Nanobody mutations at a helical patch of a YCII-related domain

The nanobody covers a largely helical surface of a YCII-related domain-containing protein, where aromatic and small nonpolar side chains lie among charged ones. All structures and binding effects here are computed, and none has been tested experimentally.

Target sequence: MEFVVFYTLREGADRARVLEVYPRHKAYYEAFRAHGGGLLALGPFQTPDPAASSMGLFSSREDAERFIADDPFVLEGLAEPRVLEWNAVRFT

Starting nanobody: EVQLVESGGGVVQPGGSLRLSCVASRIIVSKNPMAWYRQTPGNQRDWLATILTNGITIYADSVKGRFTVSRDNAKNTVYLQMNSLRPEDTALYYCRDPRNKYWGQGTLVTVSS

A model of the two together, with the target as the first chain:
């Protein structure tokens, strides 16, 4: 079981605000992983989609929820997260 | 009403140290991420450090290794220990509760010979 977080930019969020907050977000996800957080992958889509602008992949629901609770993008009101449970079939 | 009150600012020589305090009321510092920012005239407030709800600390590259954020839950207080201060650290320093979007009034730090 994998856990996906889709992030959508909130209405009114602009690129200048995103770039301003990004260094805090980067320091945050680096520290999250360094302290054993189950963040497996994170990043924006090449082209934004109506479903989300970016996503993260997590090893547990607990880690996904913990990550979004203190994520600077969420705290600043720039991004809205939603957690999806993914019954993935792995081929390797 | 939530209040964040910073103190401990002052004048210090380059290479010196200061410890700032932020006393919170009507929020619990151990249940919220708490952050420090600073501002120079004509510029936006710059993020410096955050102590996360679980106690993990994160820092801006410009202060990493020199500044340390900590908290004392019994006193509902967050600290910023500033070492090896430089003239460019001269600024108004703010405590912030980013989850609830509260700011303190700031405490002035001047690093001058």
């Amino acid at each position: 079981m994998e856990f996906v977080v889709f992030y959508t930019l909130r209405e009114g969020a602009d690129r200048a605000r995103v770039l301003e907050v990004y260094p805090r977000h980067k320091a945050y996800y680096e520290a999250f992983r360094a302290h054993g957080g189950g963040l497996l992958a994170l990043g924006p889509f090449q082209t934004p989609d109506p479903a989300a602008s970016s996503m993260g992949l997590f090893s547990s629901r607990e880690d996904a929820e913990r990550f979004i609770a203190d994520d600077p993008f969420v705290l600043e009101g720039l991004a809205e997260p939603r957690v999806l449970e993914w019954n993935a079939v792995r081929f390797t | 009403e939530v209040q964040l009150v910073e103190s401990g600012g002052g004048v210090v020589q380059p290479g010196g140290s200061l410890r700032l305090s932020c006393v919170a009321s009507r929020i619990i510092v151990s249940k919220n991420p708490m952050a420090w920012y600073r501002q120079t005239p004509g510029n936006q407030r710059d993020w410096l450090a955050t102590i996360l709800t679980n106690g993990i600390t994160i820092y801006a590259d410009s202060v990493k290794g020199r500044f340390t954020v900590s908290r004392d839950n019994a006193k509902n207080t967050v600290y910023l220990q500033m070492n090896s201060l430089r003239p460019e650290d001269t600024a108004l320093y703010y405590c912030r509760d980013p989850r609830n979007k509260y700011w303190g009034q700031g405490t002035l730090v001047t690093v001058s010979s």

Residues are numbered sequentially along each chain, not by an antibody scheme. Mutations are always in the binder, and each mutant is built on and compared with the baseline, the best design so far.

1. With tyrosine in place of Asn54 in CDR2, predicted binding is essentially unchanged. The ring packs against target Arg66, which asparagine only grazes, but binder Trp47 loses contact with target Ala27. The starting design remains the baseline.

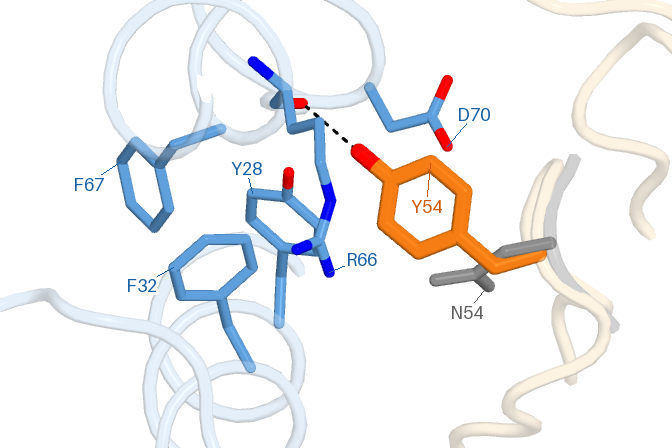
Tyrosine in place of Asn54 near target Arg66 and Asp70, with the old side chain gray, the new one orange and target residues blue. Dashes in these pictures mark polar contacts in a single prediction; the description keeps to bonds found in a majority of the models.

2. Serine in place of Thr53 and proline in place of Ile58 make the binder stick less tightly in the model. Thr53 hydrogen-bonds to target Asp70 through both backbone and side chain, whereas serine hardly reaches it. Proline keeps target Ala27 and Tyr28 and adds Ala31, and binder Ile56 gains packing, so the lost bonds are the likelier cost.

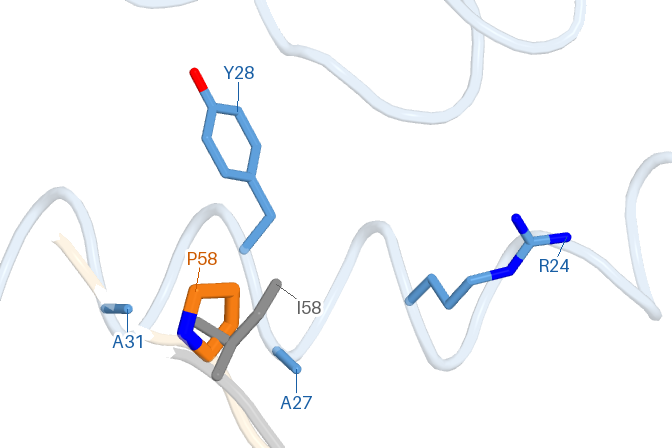
Proline in place of Ile58, beside target Ala27, Tyr28 and Ala31.

3. The mutant with glutamate in place of Arg96, tyrosine in place of Pro98 and histidine in place of Lys101 is predicted to bind far less strongly. Tyrosine adds hydrogen bonds to target Arg24 and Glu76. However, Arg96's salt bridge to target Glu76 and Lys101's hydrogen bond to the target Leu75 backbone disappear, and these CDR3 losses may outweigh the gain.

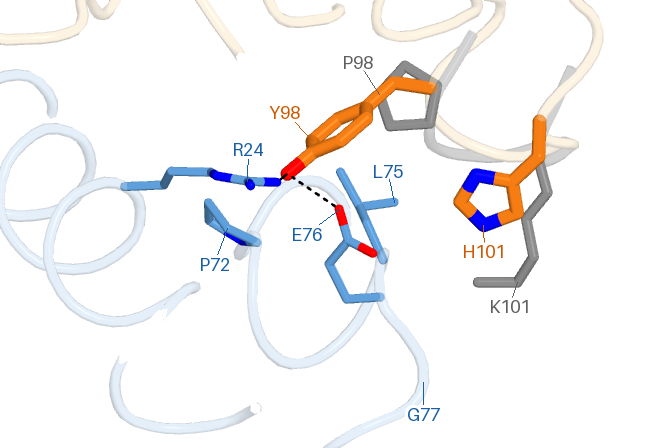
Tyrosine in place of Pro98 and histidine in place of Lys101, near target Arg24, Leu75 and Glu76.

4. Once phenylalanine is in place of Leu52, arginine in place of Ile56 and alanine in place of Pro98, the modeled interaction weakens sharply. The first two keep their target partners, but alanine scarcely meets target Leu75, and binder Thr53 and Lys101 each lose a hydrogen bond. The bulkier side chains may disturb the fit, though no mutation is isolated.

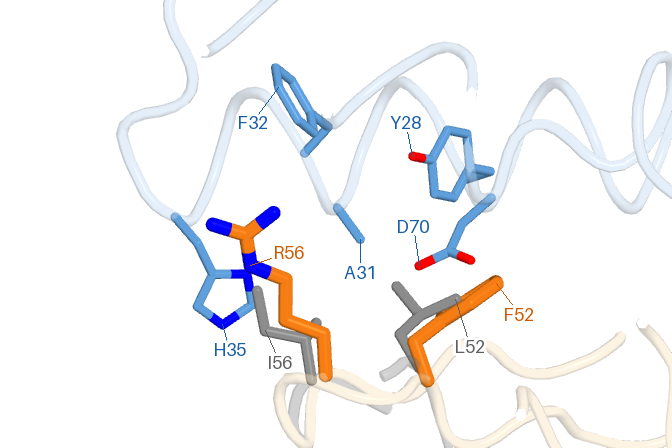
Phenylalanine in place of Leu52 and arginine in place of Ile56, near target Tyr28, His35 and Asp70.

5. If the binder takes on leucine in place of Ile58, threonine in place of Arg96 and isoleucine in place of Lys101, its engagement is expected to be impaired. Leucine packs where isoleucine does, but neither new CDR3 residue holds a steady contact. Binder Pro98 also comes off target Leu75, suggesting a looser loop.

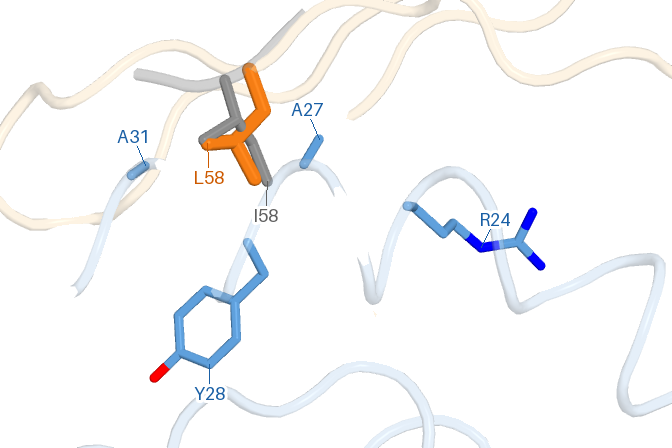
Leucine in place of Ile58, beside target Ala27 and Tyr28.

6. Predicted binding with histidine in place of Ile58 is greatly reduced. The model cannot place this mutant on the target with confidence, so its contacts are unknown. A polar ring may suit the nonpolar surface of target Ala27 and Tyr28 poorly.

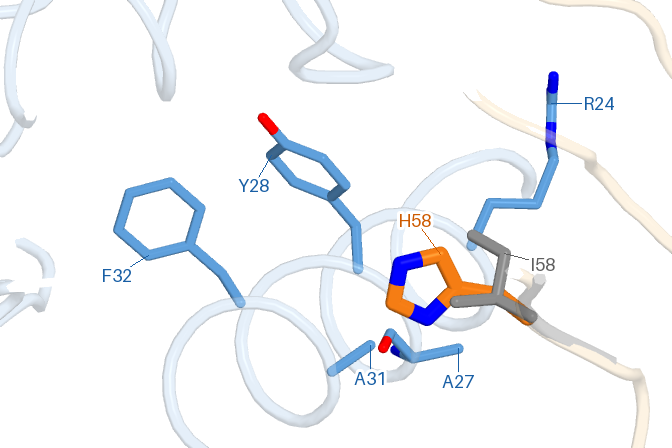
Histidine in place of Ile58, laid onto the baseline pose near target Ala27 and Tyr28.

7. When threonine is introduced in place of Leu52, predicted binding improves. Threonine still packs on target Tyr28 and Asp70, while binder Ile56 now reaches target Ala31 and Phe32 as well as His35. The smaller side chain may let CDR2 settle closer, although binder Trp47 leaves target Ala27. This mutant becomes the baseline.

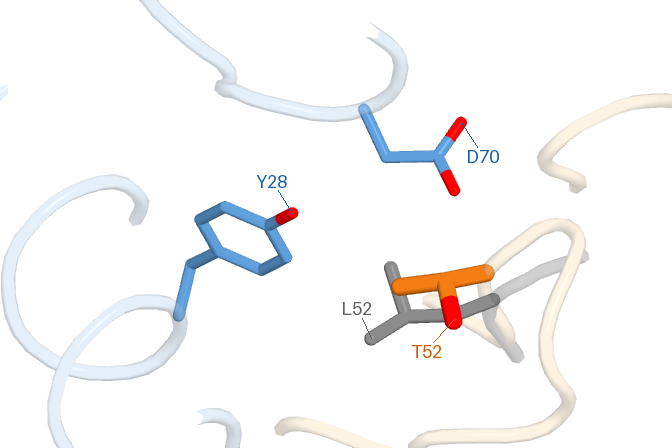
Threonine in place of Leu52, beside target Tyr28 and Asp70.

8. Asparagine in place of Arg99 loosens the binder's modeled hold. Both pack on target Leu75, but only arginine forms a salt bridge with target Asp70 and a hydrogen bond to the Ala69 backbone. Short, neutral asparagine apparently lacks the reach and charge for this acidic spot.

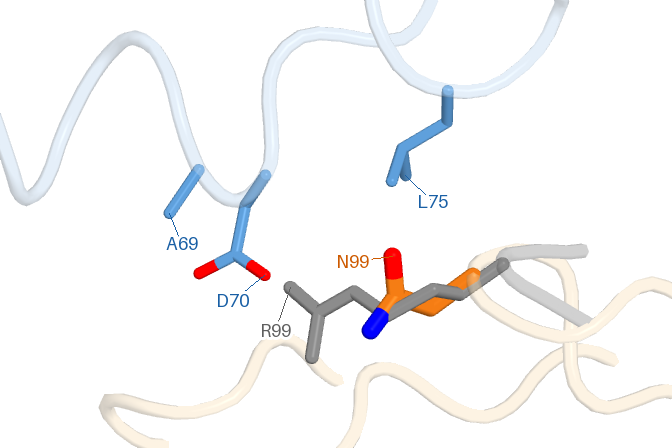
Asparagine in place of Arg99, near target Ala69, Asp70 and Leu75.

9. The mutant with isoleucine in place of Arg99 and tyrosine in place of Lys101 is expected to bind much more weakly. The same Arg99 bonds vanish, along with Lys101's bond to the target Leu75 backbone. A new hydrogen bond from binder Asn54 to target Asp70 does not appear to compensate.

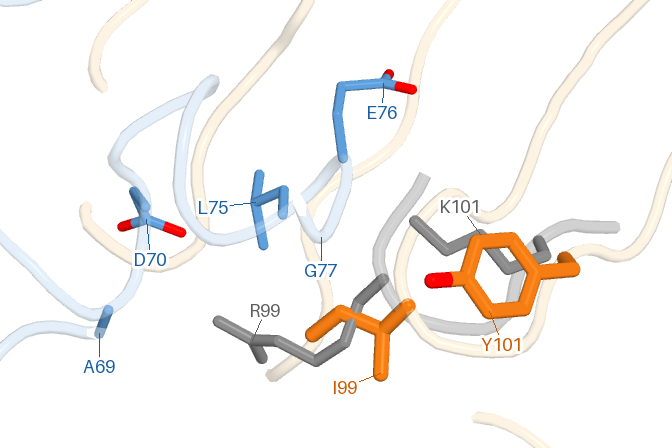
Isoleucine in place of Arg99 and tyrosine in place of Lys101, near target Asp70 and Leu75.

10. With tryptophan in place of Tyr59 and serine in place of Arg96, the computed interaction weakens. Neither residue at position 59 holds a steady contact. Serine relieves the like-charge pairing with target Arg24 but gives up the salt bridge to target Glu76, a plausible source of the decline.

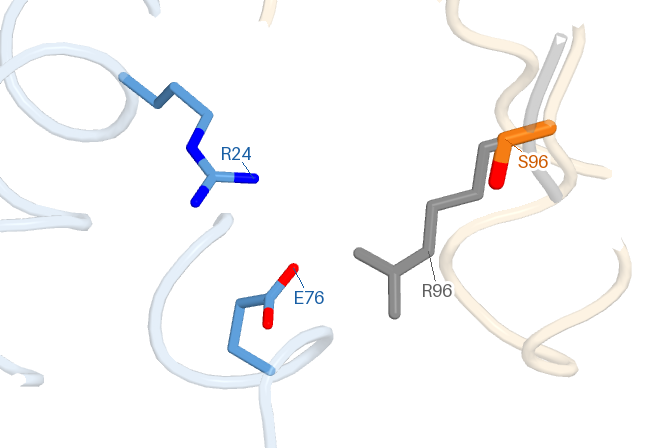
Serine in place of Arg96, near target Arg24 and Glu76.

11. If the binder takes on arginine in place of Thr53, its engagement is predicted to be preserved. Arginine keeps the backbone hydrogen bond to target Asp70, adds a salt bridge to it and bonds to the Ala69 backbone. Binder Arg99 loses those last two interactions, so one arginine seems simply to take over from the other. The baseline stays.

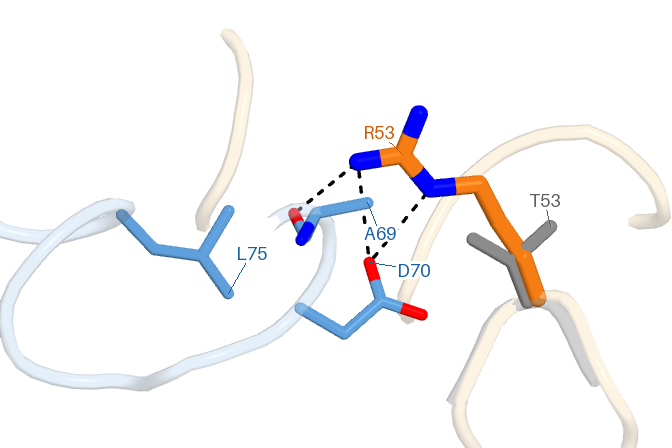
Arginine in place of Thr53, near target Ala69 and Asp70.

12. With asparagine in place of Thr52, valine in place of Thr53 and threonine in place of Ile56, predicted binding falls steeply. No reliable binding arrangement emerges. Valine lacks the hydroxyl that bonds to target Asp70, and threonine offers less nonpolar surface to target Ala31, Phe32 and His35, but the cause cannot be singled out.

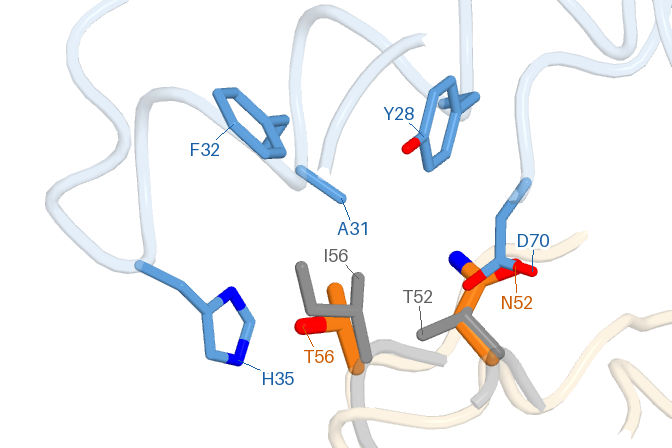
Asparagine in place of Thr52 and threonine in place of Ile56, laid onto the baseline pose near target Tyr28, Phe32 and Asp70.

13. Phenylalanine in place of Tyr59 leaves modeled binding about the same. Neither ring makes steady contact with the target, so the hydroxyl seems dispensable. The baseline keeps tyrosine.

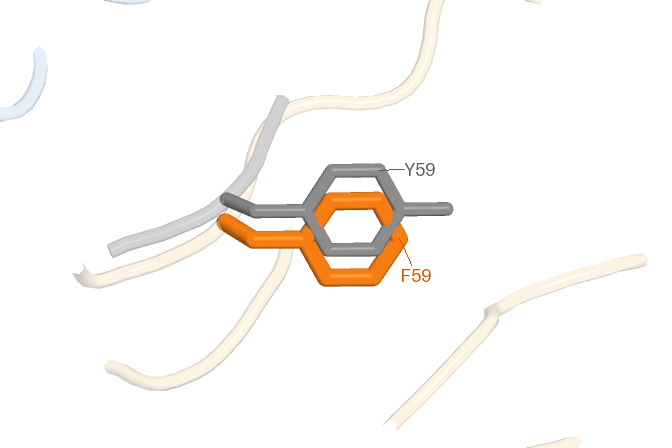
Phenylalanine in place of Tyr59, with no target residue close enough to draw.

14. Arginine in place of Thr53, tyrosine in place of Asn54 and methionine in place of Ile58 make the binder stick more tightly in the model. Arg53 again takes over target Ala69 and Asp70 from Arg99, Tyr54 packs on target Arg66, and Met58 covers target Ala27 and Tyr28. Binder Trp47 regains Ala27, while Arg96 loses its salt bridge. The first two mutations were neutral singly, and methionine is untested alone, so the credit belongs to the set, which becomes the baseline.

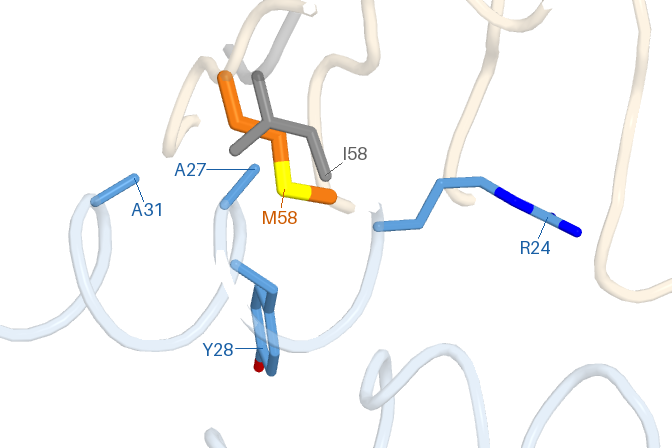
Methionine in place of Ile58, beside target Ala27 and Tyr28.

15. The mutant with histidine in place of Tyr54, tyrosine in place of Pro98 and histidine in place of Lys101 is predicted to bind far less strongly. His54 still packs on target Arg66, Tyr98 bonds to target Arg24, and Arg96 recovers its salt bridge. Yet binder positions 99 and 101 both let go of target Leu75, which may matter more.

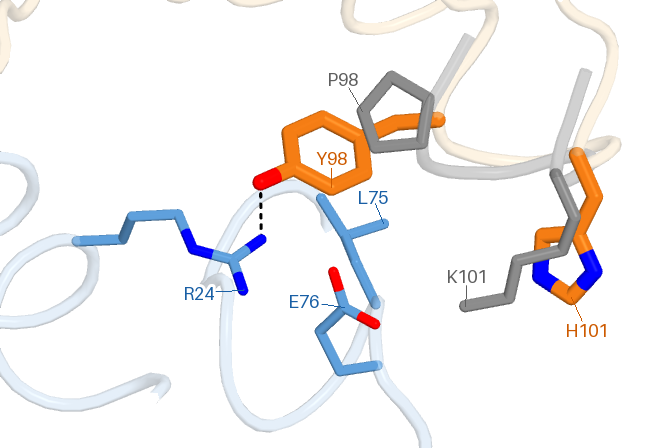
Tyrosine in place of Pro98 and histidine in place of Lys101, near target Arg24 and Leu75.

16. Once glycine is in place of Ser30 and phenylalanine in place of Met58, the modeled interaction strengthens. The ring keeps target Ala27 and Tyr28 and extends to Pro72, and binder Pro98 packs on target Leu75 again. Position 30 has no steady contact either way, so broader nonpolar packing is the likelier explanation, though glycine could act indirectly. Both mutations enter the baseline.

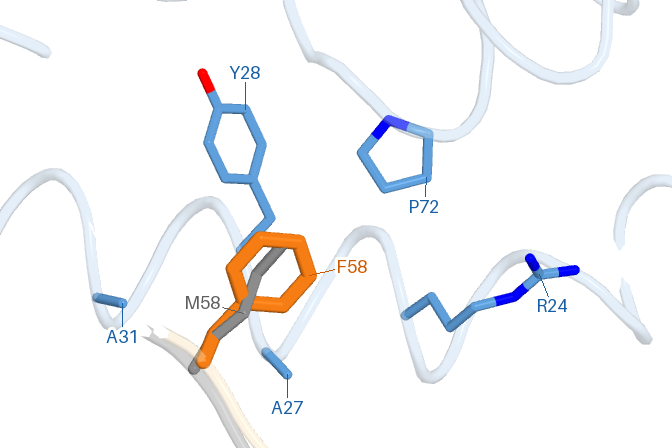
Phenylalanine in place of Met58, near target Ala27, Tyr28 and Pro72.

17. If the binder takes on methionine in place of Ile56, leucine in place of Phe58 and asparagine in place of Tyr59, its engagement is expected to suffer. Methionine adds target Tyr28 to its partners, and position 59 still only brushes target Ala27. Leucine falls short of target Pro72, consistent with the ring's reach being useful.

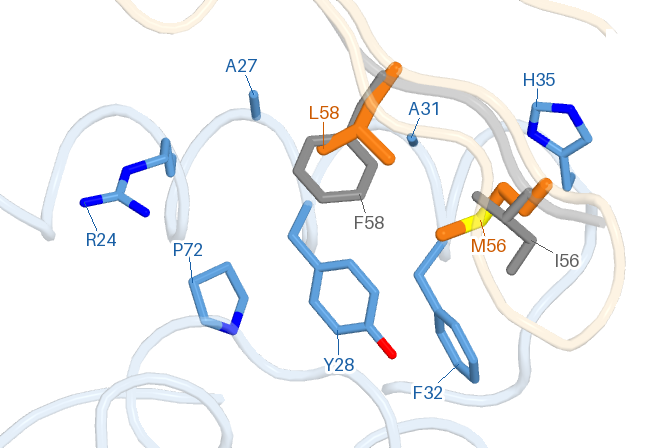
Methionine in place of Ile56 and leucine in place of Phe58, near target Tyr28, Phe32 and Pro72.

18. With leucine in place of Arg53 and glutamate in place of Tyr54, predicted binding is greatly reduced. Glutamate gains a salt bridge with target Arg66, but leucine retains only the backbone bond to target Asp70, and binder Pro33 loses its packing there. Leaving Asp70 without a positive partner is probably costly.

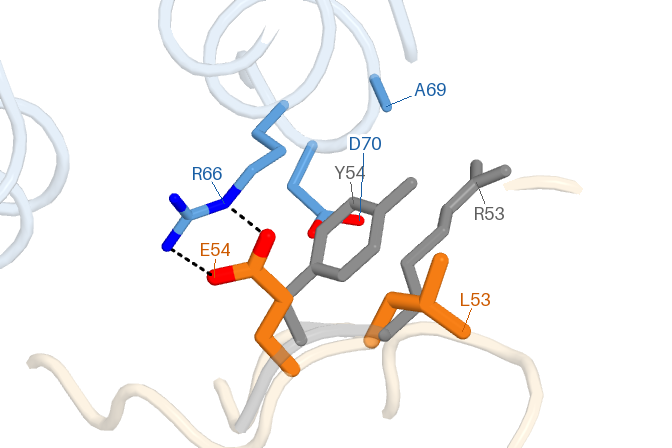
Leucine in place of Arg53 and glutamate in place of Tyr54, near target Arg66, Ala69 and Asp70.

The best design is mutant 16, carrying Gly30, Thr52, Arg53, Tyr54 and Phe58. It is predicted to bind far better than the starting nanobody, with a confidently modeled interface.

Final nanobody: EVQLVESGGGVVQPGGSLRLSCVASRIIVGKNPMAWYRQTPGNQRDWLATITRYGITFYADSVKGRFTVSRDNAKNTVYLQMNSLRPEDTALYYCRDPRNKYWGQGTLVTVSS

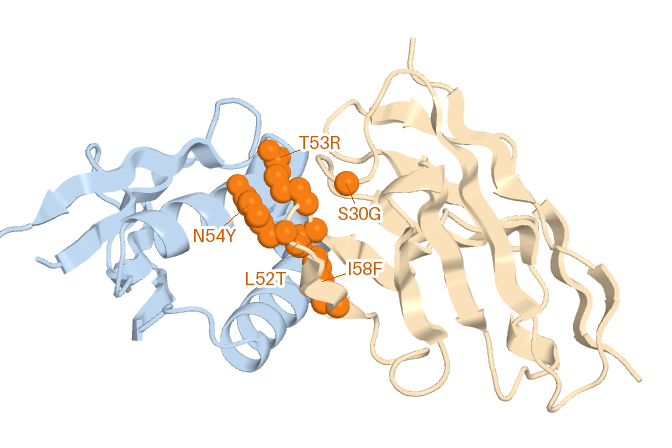
The final complex, with the target pale blue, the binder pale orange and side chains that differ from the start as orange spheres.

The predictions favor an arginine that pairs with target Asp70 and bonds to the Ala69 backbone, from binder position 53 or 99. They also favor nonpolar cover for the target's helical face: Phe58 across Ala27, Tyr28 and Pro72, and Ile56 across Ala31, Phe32 and His35. Compact threonine suits binder position 52, and Tyr54 lies against target Arg66.

Binder Pro98, Arg99 and Lys101 hold target Leu75 through packing and a backbone hydrogen bond, while framework Tyr37 and Trp47 meet target Arg24. The predictions argue against histidine at position 58 and against leaving target Asp70 without a charged partner. Every mutant replacing binder Arg96, Pro98 or Lys101 also fares worse, though always alongside other mutations.